# Meeting an Acidic, Greasy Surface: A Nanobody Against a Clan AA Aspartic Protease

How does a small binding domain grip a surface that is both strongly acidic and partly greasy? Acidic side chains invite positive partners, oily ones prefer to be buried away from water, and exposed loop backbone offers hydrogen bonds only to a partner that comes close. A binder must satisfy all three at once.

The target is a clan AA aspartic protease from the archaeal TACK group; the sequence shown may be one domain of it. The binder is a nanobody, numbered sequentially along its chain. Structures and outcomes alike are computed predictions of interface quality, and no experiment stands behind them.

Target sequence: MVVAVRLKIKTADEKEITVPAIANTGFESDKPEIIIPREVARNLGLSPKKLSAEATIEEYRGAGGKKFKAYTLKSTAKAWVVTEDREVGPVDVVLTVVYGEKDVLLSDKAIDALNLVLLKPGAGIWKFFDEPPEKTRESIKP

Starting nanobody: QVQLVESGGGLVQAEGSLRLSCLVSGDIFGKYSIGWYRQAPGKQREFVARIGFIGRLKYADSVRGRFTISKDNSKKTLYLQMGSLQPEDTAVYYCRLKGNGDYWGQGTQVTVSS

The two are predicted to dock like this:
Amino acid sequence: MVVAVRLKIKTADEKEITVPAIANTGFESDKPEIIIPREVARNLGLSPKKLSAEATIEEYRGAGGKKFKAYTLKSTAKAWVVTEDREVGPVDVVLTVVYGEKDVLLSDKAIDALNLVLLKPGAGIWKFFDEPPEKTRESIKP
Amino acid sequence: QVQLVESGGGLVQAEGSLRLSCLVSGDIFGKYSIGWYRQAPGKQREFVARIGFIGRLKYADSVRGRFTISKDNSKKTLYLQMGSLQPEDTAVYYCRLKGNGDYWGQGTQVTVSS
């Protein structure tokens, strides 16, 4: 089990989507960053043509030595964590589209900026930073 | 439990080279990053180089162009090729794996003589 939260993402062009996102402390970044899969990018209007014009393109070697492309948008996006009782954000984030990735992933810096505290990541238990120590929340279902 | 064992340290003359290894054993769950840190006597532990879980490489400014990080997944081994070594590179070098846990090796001493 992992910690997943409902995440609202809004691009500089005002396109918006709300999706499950996985909080992954093994995704280290320099700035708050969100990796999105190709299908989420498409739903945000980030066509291949738009990515070629508006993102920096890098090749990455993933697990097992496979190469894939990543498109890091030059513009800044905004993100919120949405629960039944709260909406926490906006936070400025870098969006990176990674072909072949299936999940929306929050970087360590994005987890911190969204005030998420991972209490028992394997059990899917977390809280917001400003909540009492005894208040806990559970991972959403993907 | 994940265990990390560094090797390859030693004494080398300035402008020399060394290659460090970090053998990773145990079960690793989920996505992770892996890298090298170092600690000189009397100083705080500092970042050297990292491979992120999507394969991004990052280097501290002080080692960029001189050090190369790499890994061999089939051997479960992380490497640090260190070139153009200077006395300021003298430190204990630690392997670190960050994912569903934060794991450190015991370190290997690198000493660069002038």
């Amino acid at each position: 089990m992992v910690v997943a939260v409902r995440l609202k993402i809004k691009t500089a062009d005002e396109k918006e989507i709300t999706v499950p996102a996985i909080a992954n402390t093994g995704f280290e970044s320099d700035k708050p960053e969100i990796i999105i899969p190709r299908e989420v990018a498409r739903n945000l209007g980030l066509s291949p043509k738009k990515l070629s014009a508006e993102a920096t393109i890098e090749e990455y070697r993933g697990a097992g030595g496979k190469k894939f492309k990543a498109y890091t948008l030059k513009s800044t996006a905004k993100a919120w964590v949405v629960t039944e009782d709260r909406e926490v954000g906006p936070v400025d984030v870098v969006l990176t589209v990674v072909y072949g990735e299936k999940d929306v992933l929050l970087s360590d810096k994005a987890i911190d900026a969204l005030n998420l505290v991972l209490l028992k990541p394997g059990a899917g238990i977390w809280k917001f930073f400003d909540e009492p120590p005894e208040k806990t929340r559970e991972s959403i279902k993907p | 439990q994940v265990q990390l064992v560094e090797s390859g340290g030693g004494l080398v003359q300035a402008e020399g080279s060394l290659r460090l290894s970090c053998l990773v054993s145990g079960d690793i769950f989920g996505k992770y990053s892996i890298g090298w840190y170092r600690q000189a006597p009397g100083k705080q532990r500092e970042f050297v180089a990292r491979i992120g879980f999507i394969g991004r490489l990052k280097y501290a400014d002080s080692v960029r162009g001189r050090f190369t990080i790499s890994k061999d997944n089939s051997k479960k081994t992380l490497y640090l090729q260190m070139g153009s070594l200077q006395p300021e590179d003298t430190a204990v070098y630690y392997c670190r794996l960050k994912g569903n846990g934060d794991y450190w090796g015991q370190g290997t001493q690198v000493t660069v003589s002038s």

In the starting model, the acids are target residues E28, D30, E33 and E101, and the oily patch includes F27, I35 and L105. The binder's CDR1 contributed K31, which paired with E101 and touched L105, and S33, which hydrogen-bonded to G26 and E28. From CDR2, R50 paired with E28, R56 with E33 and K58 with D30, while F53 and I54 covered oily residues. In CDR3, K98 paired with E28 and D108, and the backbone of G99 hydrogen-bonded to T25. Each variant below is compared with the running best, which is at first this starting design.

## 1. R56N

The edit R56N, in CDR2, made the modelled interface plainly deteriorate. R56 had formed a salt bridge with target E33, hydrogen bonds to Y60 and T96, and packing against Y60. N56 could not be placed reliably. Asparagine is shorter and uncharged, so it probably could not replace the arginine's pairing with an acid. The starting design remained the running best.

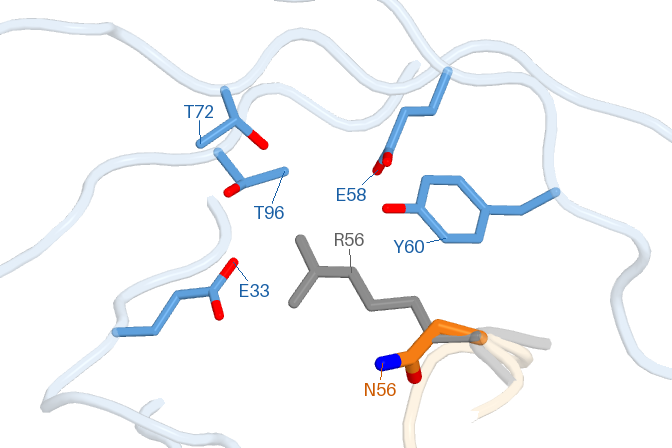
R56N laid onto the earlier design's pose, with the old side chain gray, the new one orange, and target residues E33, E58, Y60, T72 and T96 blue. Dashes in these pictures mark polar contacts in a single prediction; the text goes by what most predictions agree on, which may be fewer bonds.

## 2. G99H

With G99H, in CDR3, the variant was predicted to diminish binding, by a plain margin. The backbone of G99 had hydrogen-bonded to target T25; H99 kept no lasting contact with the target. Elsewhere, binder R96 gained a salt bridge with E28, which evidently did not compensate. A likely reason is bulk: histidine's ring may have kept the loop from sitting as close. G99 stayed.

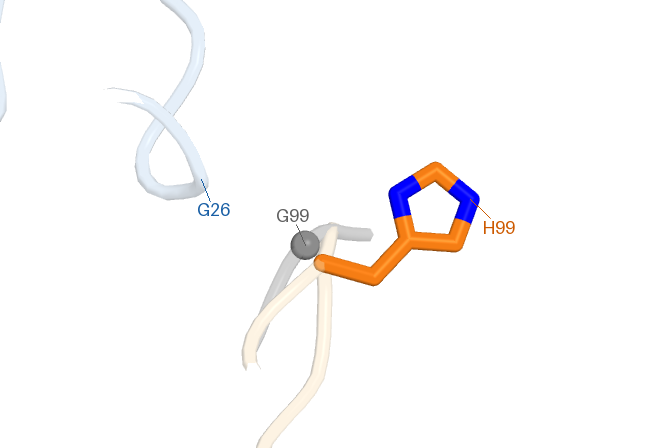
G99H beside target residue G26.

## 3. S33T + F53L + G99K

Together, S33T, F53L and G99K plainly worsened the modelled interface. The original residues had supplied hydrogen bonds to G26 and E28 (S33), packing on F27, I35 and L105 (F53), and a backbone hydrogen bond to T25 (G99). None of the three replacements had a dependable position in the model. Lysine at 99 is another bulky side chain where glycine had been, which may have contributed, but the edits came as a group and the blame cannot be divided. The running best was unchanged.

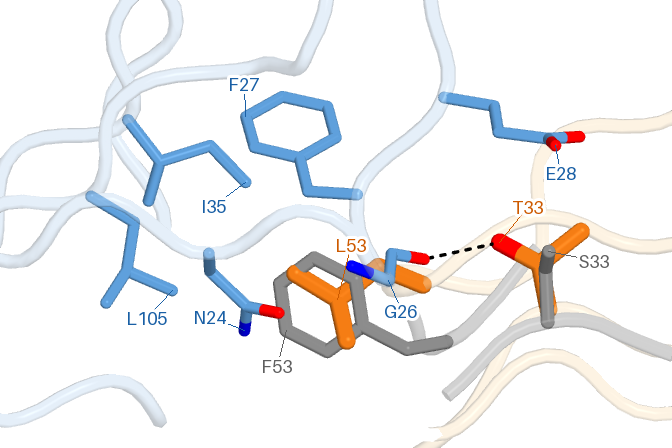
F53L and S33T, with target residues N24, G26, F27, E28, I35 and L105.

## 4. S33H

The single edit S33H, in CDR1, was predicted to diminish binding by a large margin. S33 had joined its backbone to that of target G26, hydrogen-bonded to E28 and packed against it. The model offered no trustworthy placement for H33. The larger ring may simply have been too big for a spot that serine filled neatly. S33 was retained.

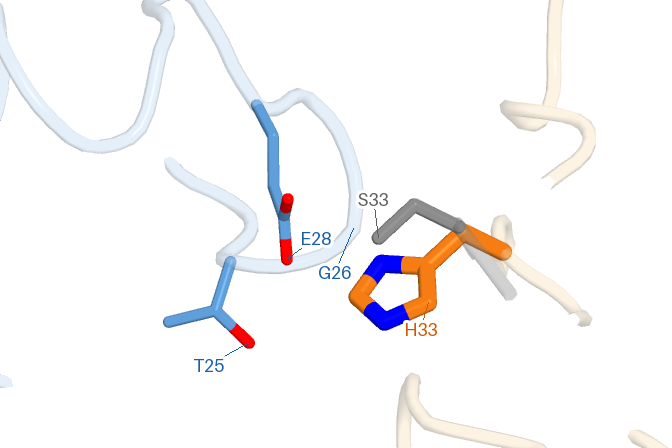
S33H, with target residues T25, G26 and E28.

## 5. K31Q + R50F + K98R

This variant combined K31Q, R50F and K98R, and its modelled interface deteriorated greatly. Before the change, K31 paired with E101, R50 with E28, and K98 with both E28 and D108. Afterwards, none of the new residues could be positioned with confidence. Two of the edits removed positive charge facing an acidic surface, a plausible cause of the loss, though K98R kept its charge and no edit was tested alone here. The starting design carried on.

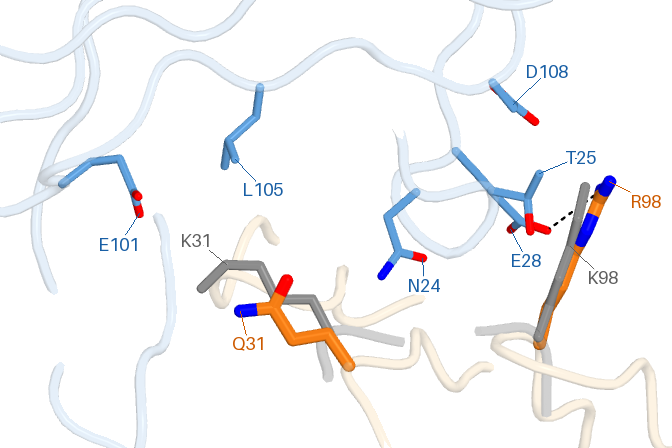
K98R and K31Q, with target residues N24, T25, E28, E101, L105 and D108.

## 6. R56L

R56L returned to the CDR2 arginine, and the predicted loss of binding was large. The salt bridge with E33 and the hydrogen bonds to Y60 and T96 were again at stake, and L56 had no reliable pose. Leucine can pack against oily surfaces but can neither pair with an acid nor form side-chain hydrogen bonds, which probably explains the damage. R56 was kept.

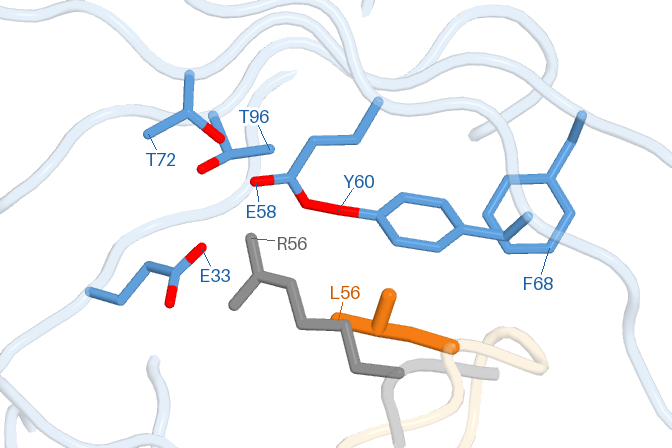
R56L, with target residues E33, E58, Y60, F68, T72 and T96.

## 7. K31G

Replacing the CDR1 lysine through K31G plainly weakened the modelled interface. K31 had paired with E101 and packed against L105. G31 could not be placed securely, and with no side chain it had nothing to offer either the acid or the leucine, the likeliest reason for the decline. The running best still carried K31.

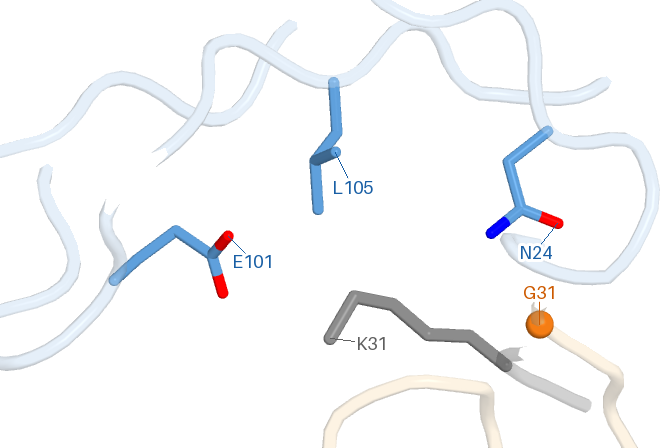
K31G, with target residues N24, E101 and L105.

## 8. K31I

With K31I, the modelled interface plainly improved. The salt bridge with E101 disappeared, but I31 packed against target residues N24, G26, F27 and L105, a wider set than the lysine had reached. F53 lost its packing on F27. The gain probably reflects isoleucine's oily side chain being better suited to burial beside F27 and L105. This variant became the running best, so I31 was carried forward.

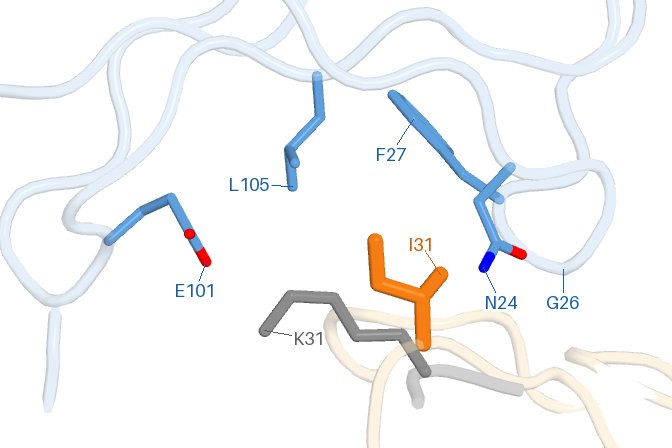
K31I, with target residues N24, G26, F27, E101 and L105.

## 9. S33R

S33R, tried alongside I31, was predicted to diminish binding by a large margin. S33's hydrogen bonds to G26 and E28 were the contacts at risk, and R33 found no dependable place. Positive charge might seem welcome near E28, so size is the more likely obstacle: arginine is far larger than serine. The running best kept S33.

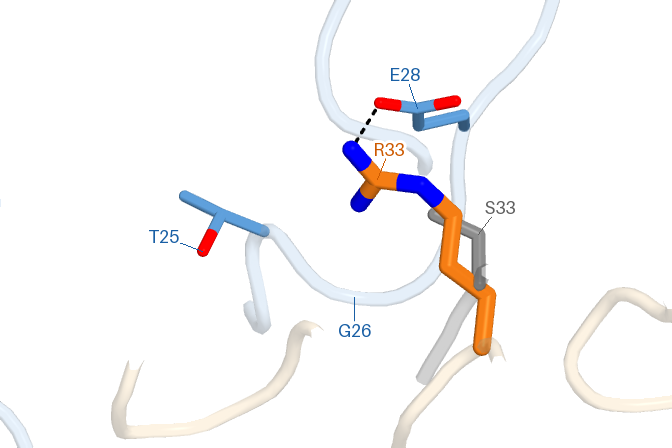
S33R, with target residues T25, G26 and E28.

## 10. K58E

K58E reversed a charge in CDR2, and the modelled interface deteriorated greatly. K58 had formed a salt bridge with target D30 and packed against it. E58 instead brought a second negative charge close to D30, and repulsion is the natural inference. R56 also lost its hydrogen bond to T96. K58 remained in the running best.

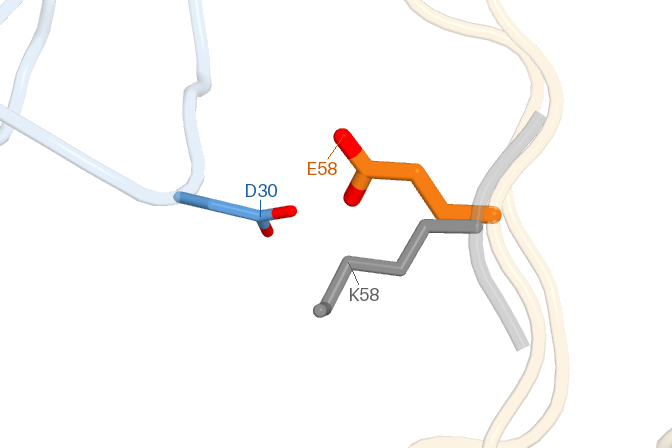
K58E facing target residue D30.

## 11. F29S + G99S + D102V

The combination of F29S, in CDR1, with G99S and D102V, in CDR3, was predicted to boost binding plainly. Positions 29 and 102 had no lasting target contact before or after, and residue 99 only grazed N24, T25 and G26 in both models. Elsewhere, R96 gained a salt bridge with E28, while K98 lost its pairings with E28 and D108. These mixed changes do not clearly explain the gain, nor show which edit mattered. All three were carried forward.

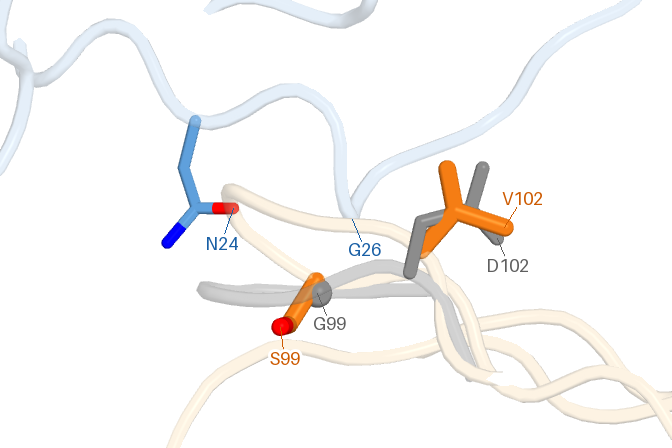
G99S and D102V, with target residues N24 and G26.

## 12. V102E

V102E put an acid back at position 102, and the modelled interface plainly improved. Neither V102 nor E102 held a lasting contact with the target, so the contacts offer no explanation. The result does caution against crediting valine for the previous gain. E102 joined the running best.

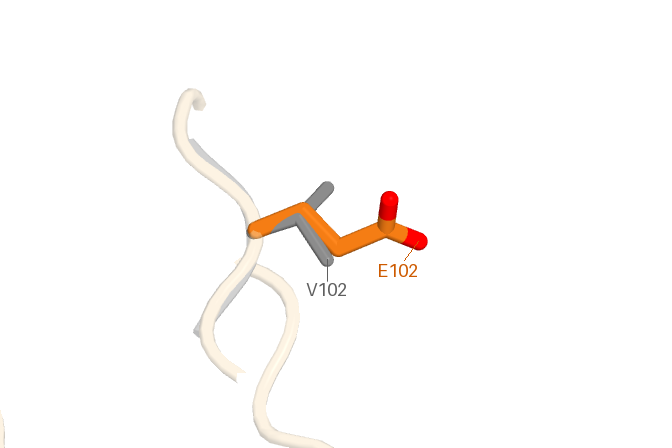
V102E, with no target residue close enough to be drawn.

## 13. I31M + K58E + K98R

I31M, K58E and K98R together were predicted to diminish binding by a large margin. At stake were I31's packing on N24, G26, F27 and L105, K58's salt bridge with D30, and K98's hydrogen bond to T25. None of the new side chains was confidently placed. K58E had been very damaging alone, so charge reversal beside D30 probably contributed; the effects of I31M and K98R remain unresolved. The running best held.

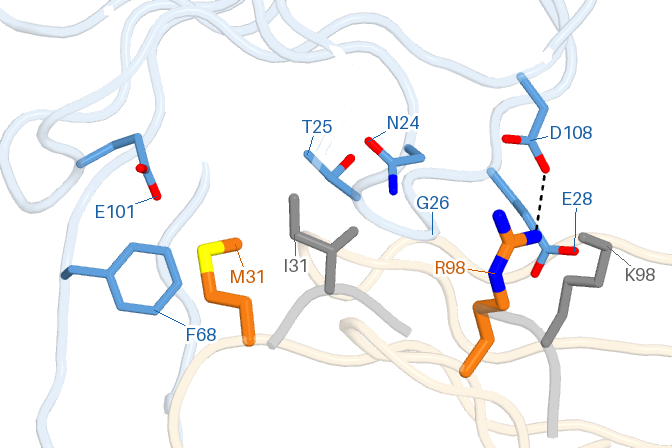
K98R and I31M, with target residues N24, T25, G26, E28, F68, E101 and D108.

## 14. S33N + R96Q + N100S

S33N, R96Q and N100S came together, and the modelled interface deteriorated greatly. S33 had hydrogen-bonded to G26 and E28, R96 had paired with E28, and N100 had packed on N24 and P121 while its side chain hydrogen-bonded to the backbone of T25. All three replacements lacked a reliable pose. Losing R96's positive charge opposite E28 may have hurt, but the shares cannot be separated. None was kept.

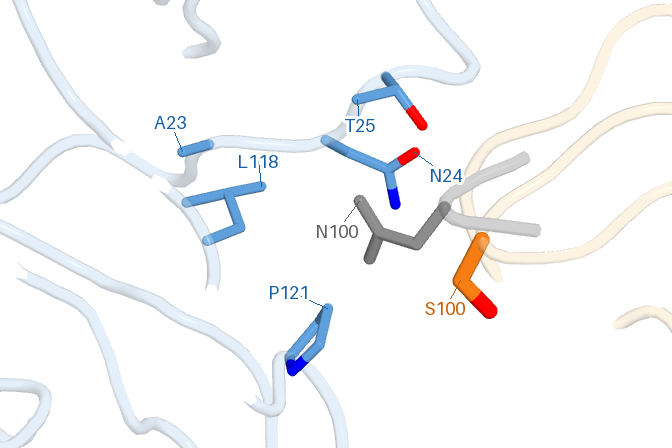
N100S, with target residues A23, N24, T25, L118 and P121.

## 15. S99Y

S99Y was predicted to diminish binding plainly. The backbone of S99 had hydrogen-bonded to T25 and G26, whereas Y99 held no lasting contact. K98 lost its hydrogen bond to T25 and N100 its packing on P121; K58 gained packing on D30. The large aromatic ring probably crowded a loop that needs to lie close. S99 stayed.

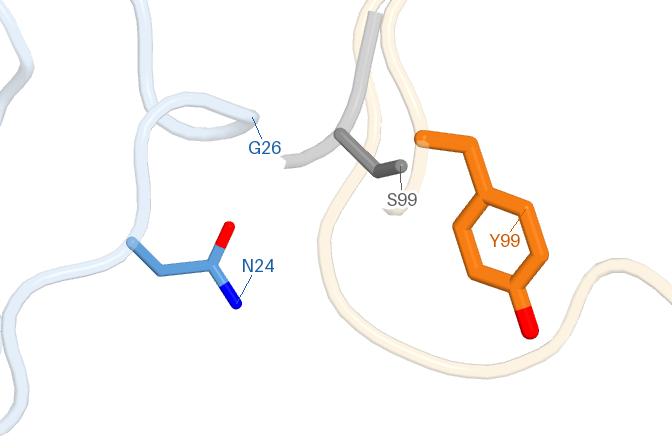
S99Y, with target residues N24 and G26.

## 16. R50H + K58T + S99I

With R50H, K58T and S99I, the modelled interface deteriorated greatly. H50 only brushed E28, where R50 had formed a salt bridge; T58 lost the pairing with D30; and I99 lost the backbone hydrogen bonds to T25 and G26. K98 and N100 also lost contacts with T25 and P121. Weaker charge pairing is a reasonable inference, though no single edit can be blamed. The running best was left intact.

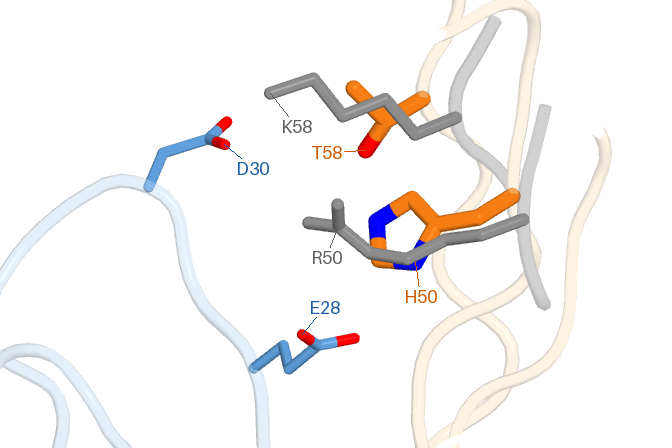
R50H and K58T, with target residues E28 and D30.

## What this target wants from a binder

The overall best is the variant from V102E. It differs from the start by F29S, K31I, G99S and D102E, and its predicted improvement over that start is large.

Final nanobody: QVQLVESGGGLVQAEGSLRLSCLVSGDISGIYSIGWYRQAPGKQREFVARIGFIGRLKYADSVRGRFTISKDNSKKTLYLQMGSLQPEDTAVYYCRLKSNGEYWGQGTQVTVSS

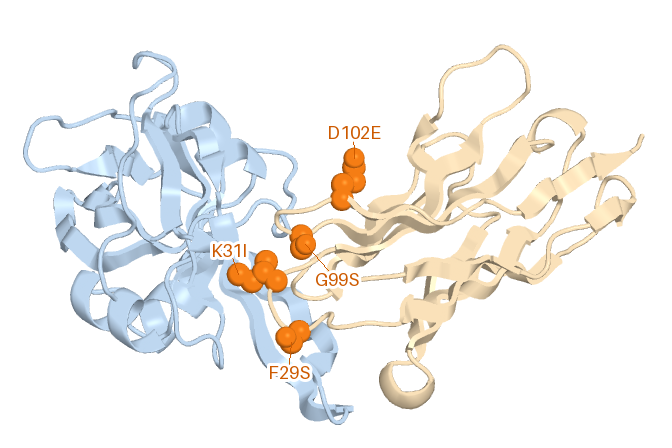
The whole final complex, with the target pale blue, the binder pale orange, and side chains that differ from the start shown as orange spheres.

The predictions favor positive side chains opposite the target's acids. R56 has the clearest support, since both asparagine and leucine failed there alone; in the final model it pairs with E33 and E58. K58 suits D30, and glutamate there should be avoided. R50 and R96 both pair with E28, but their replacements were tested only in combinations, so their individual value is less certain.

At position 31, isoleucine is favored against N24, G26, F27 and L105. Glycine did worse than the original lysine, while glutamine and methionine were never isolated.

Where the binder meets the T25 and G26 loop, small residues are favored. At 33, serine outperformed histidine and arginine in single edits; threonine and asparagine appeared only in losing groups. At 99, histidine and tyrosine each did worse alone, while serine arrived in a favorable group, so its own contribution is unproven. N100 and K98 also touch this loop, and keeping them is prudent rather than proven. The same holds for F53 beside I35 and L105. Glutamate at 102 is favored over valine for reasons the contacts do not reveal.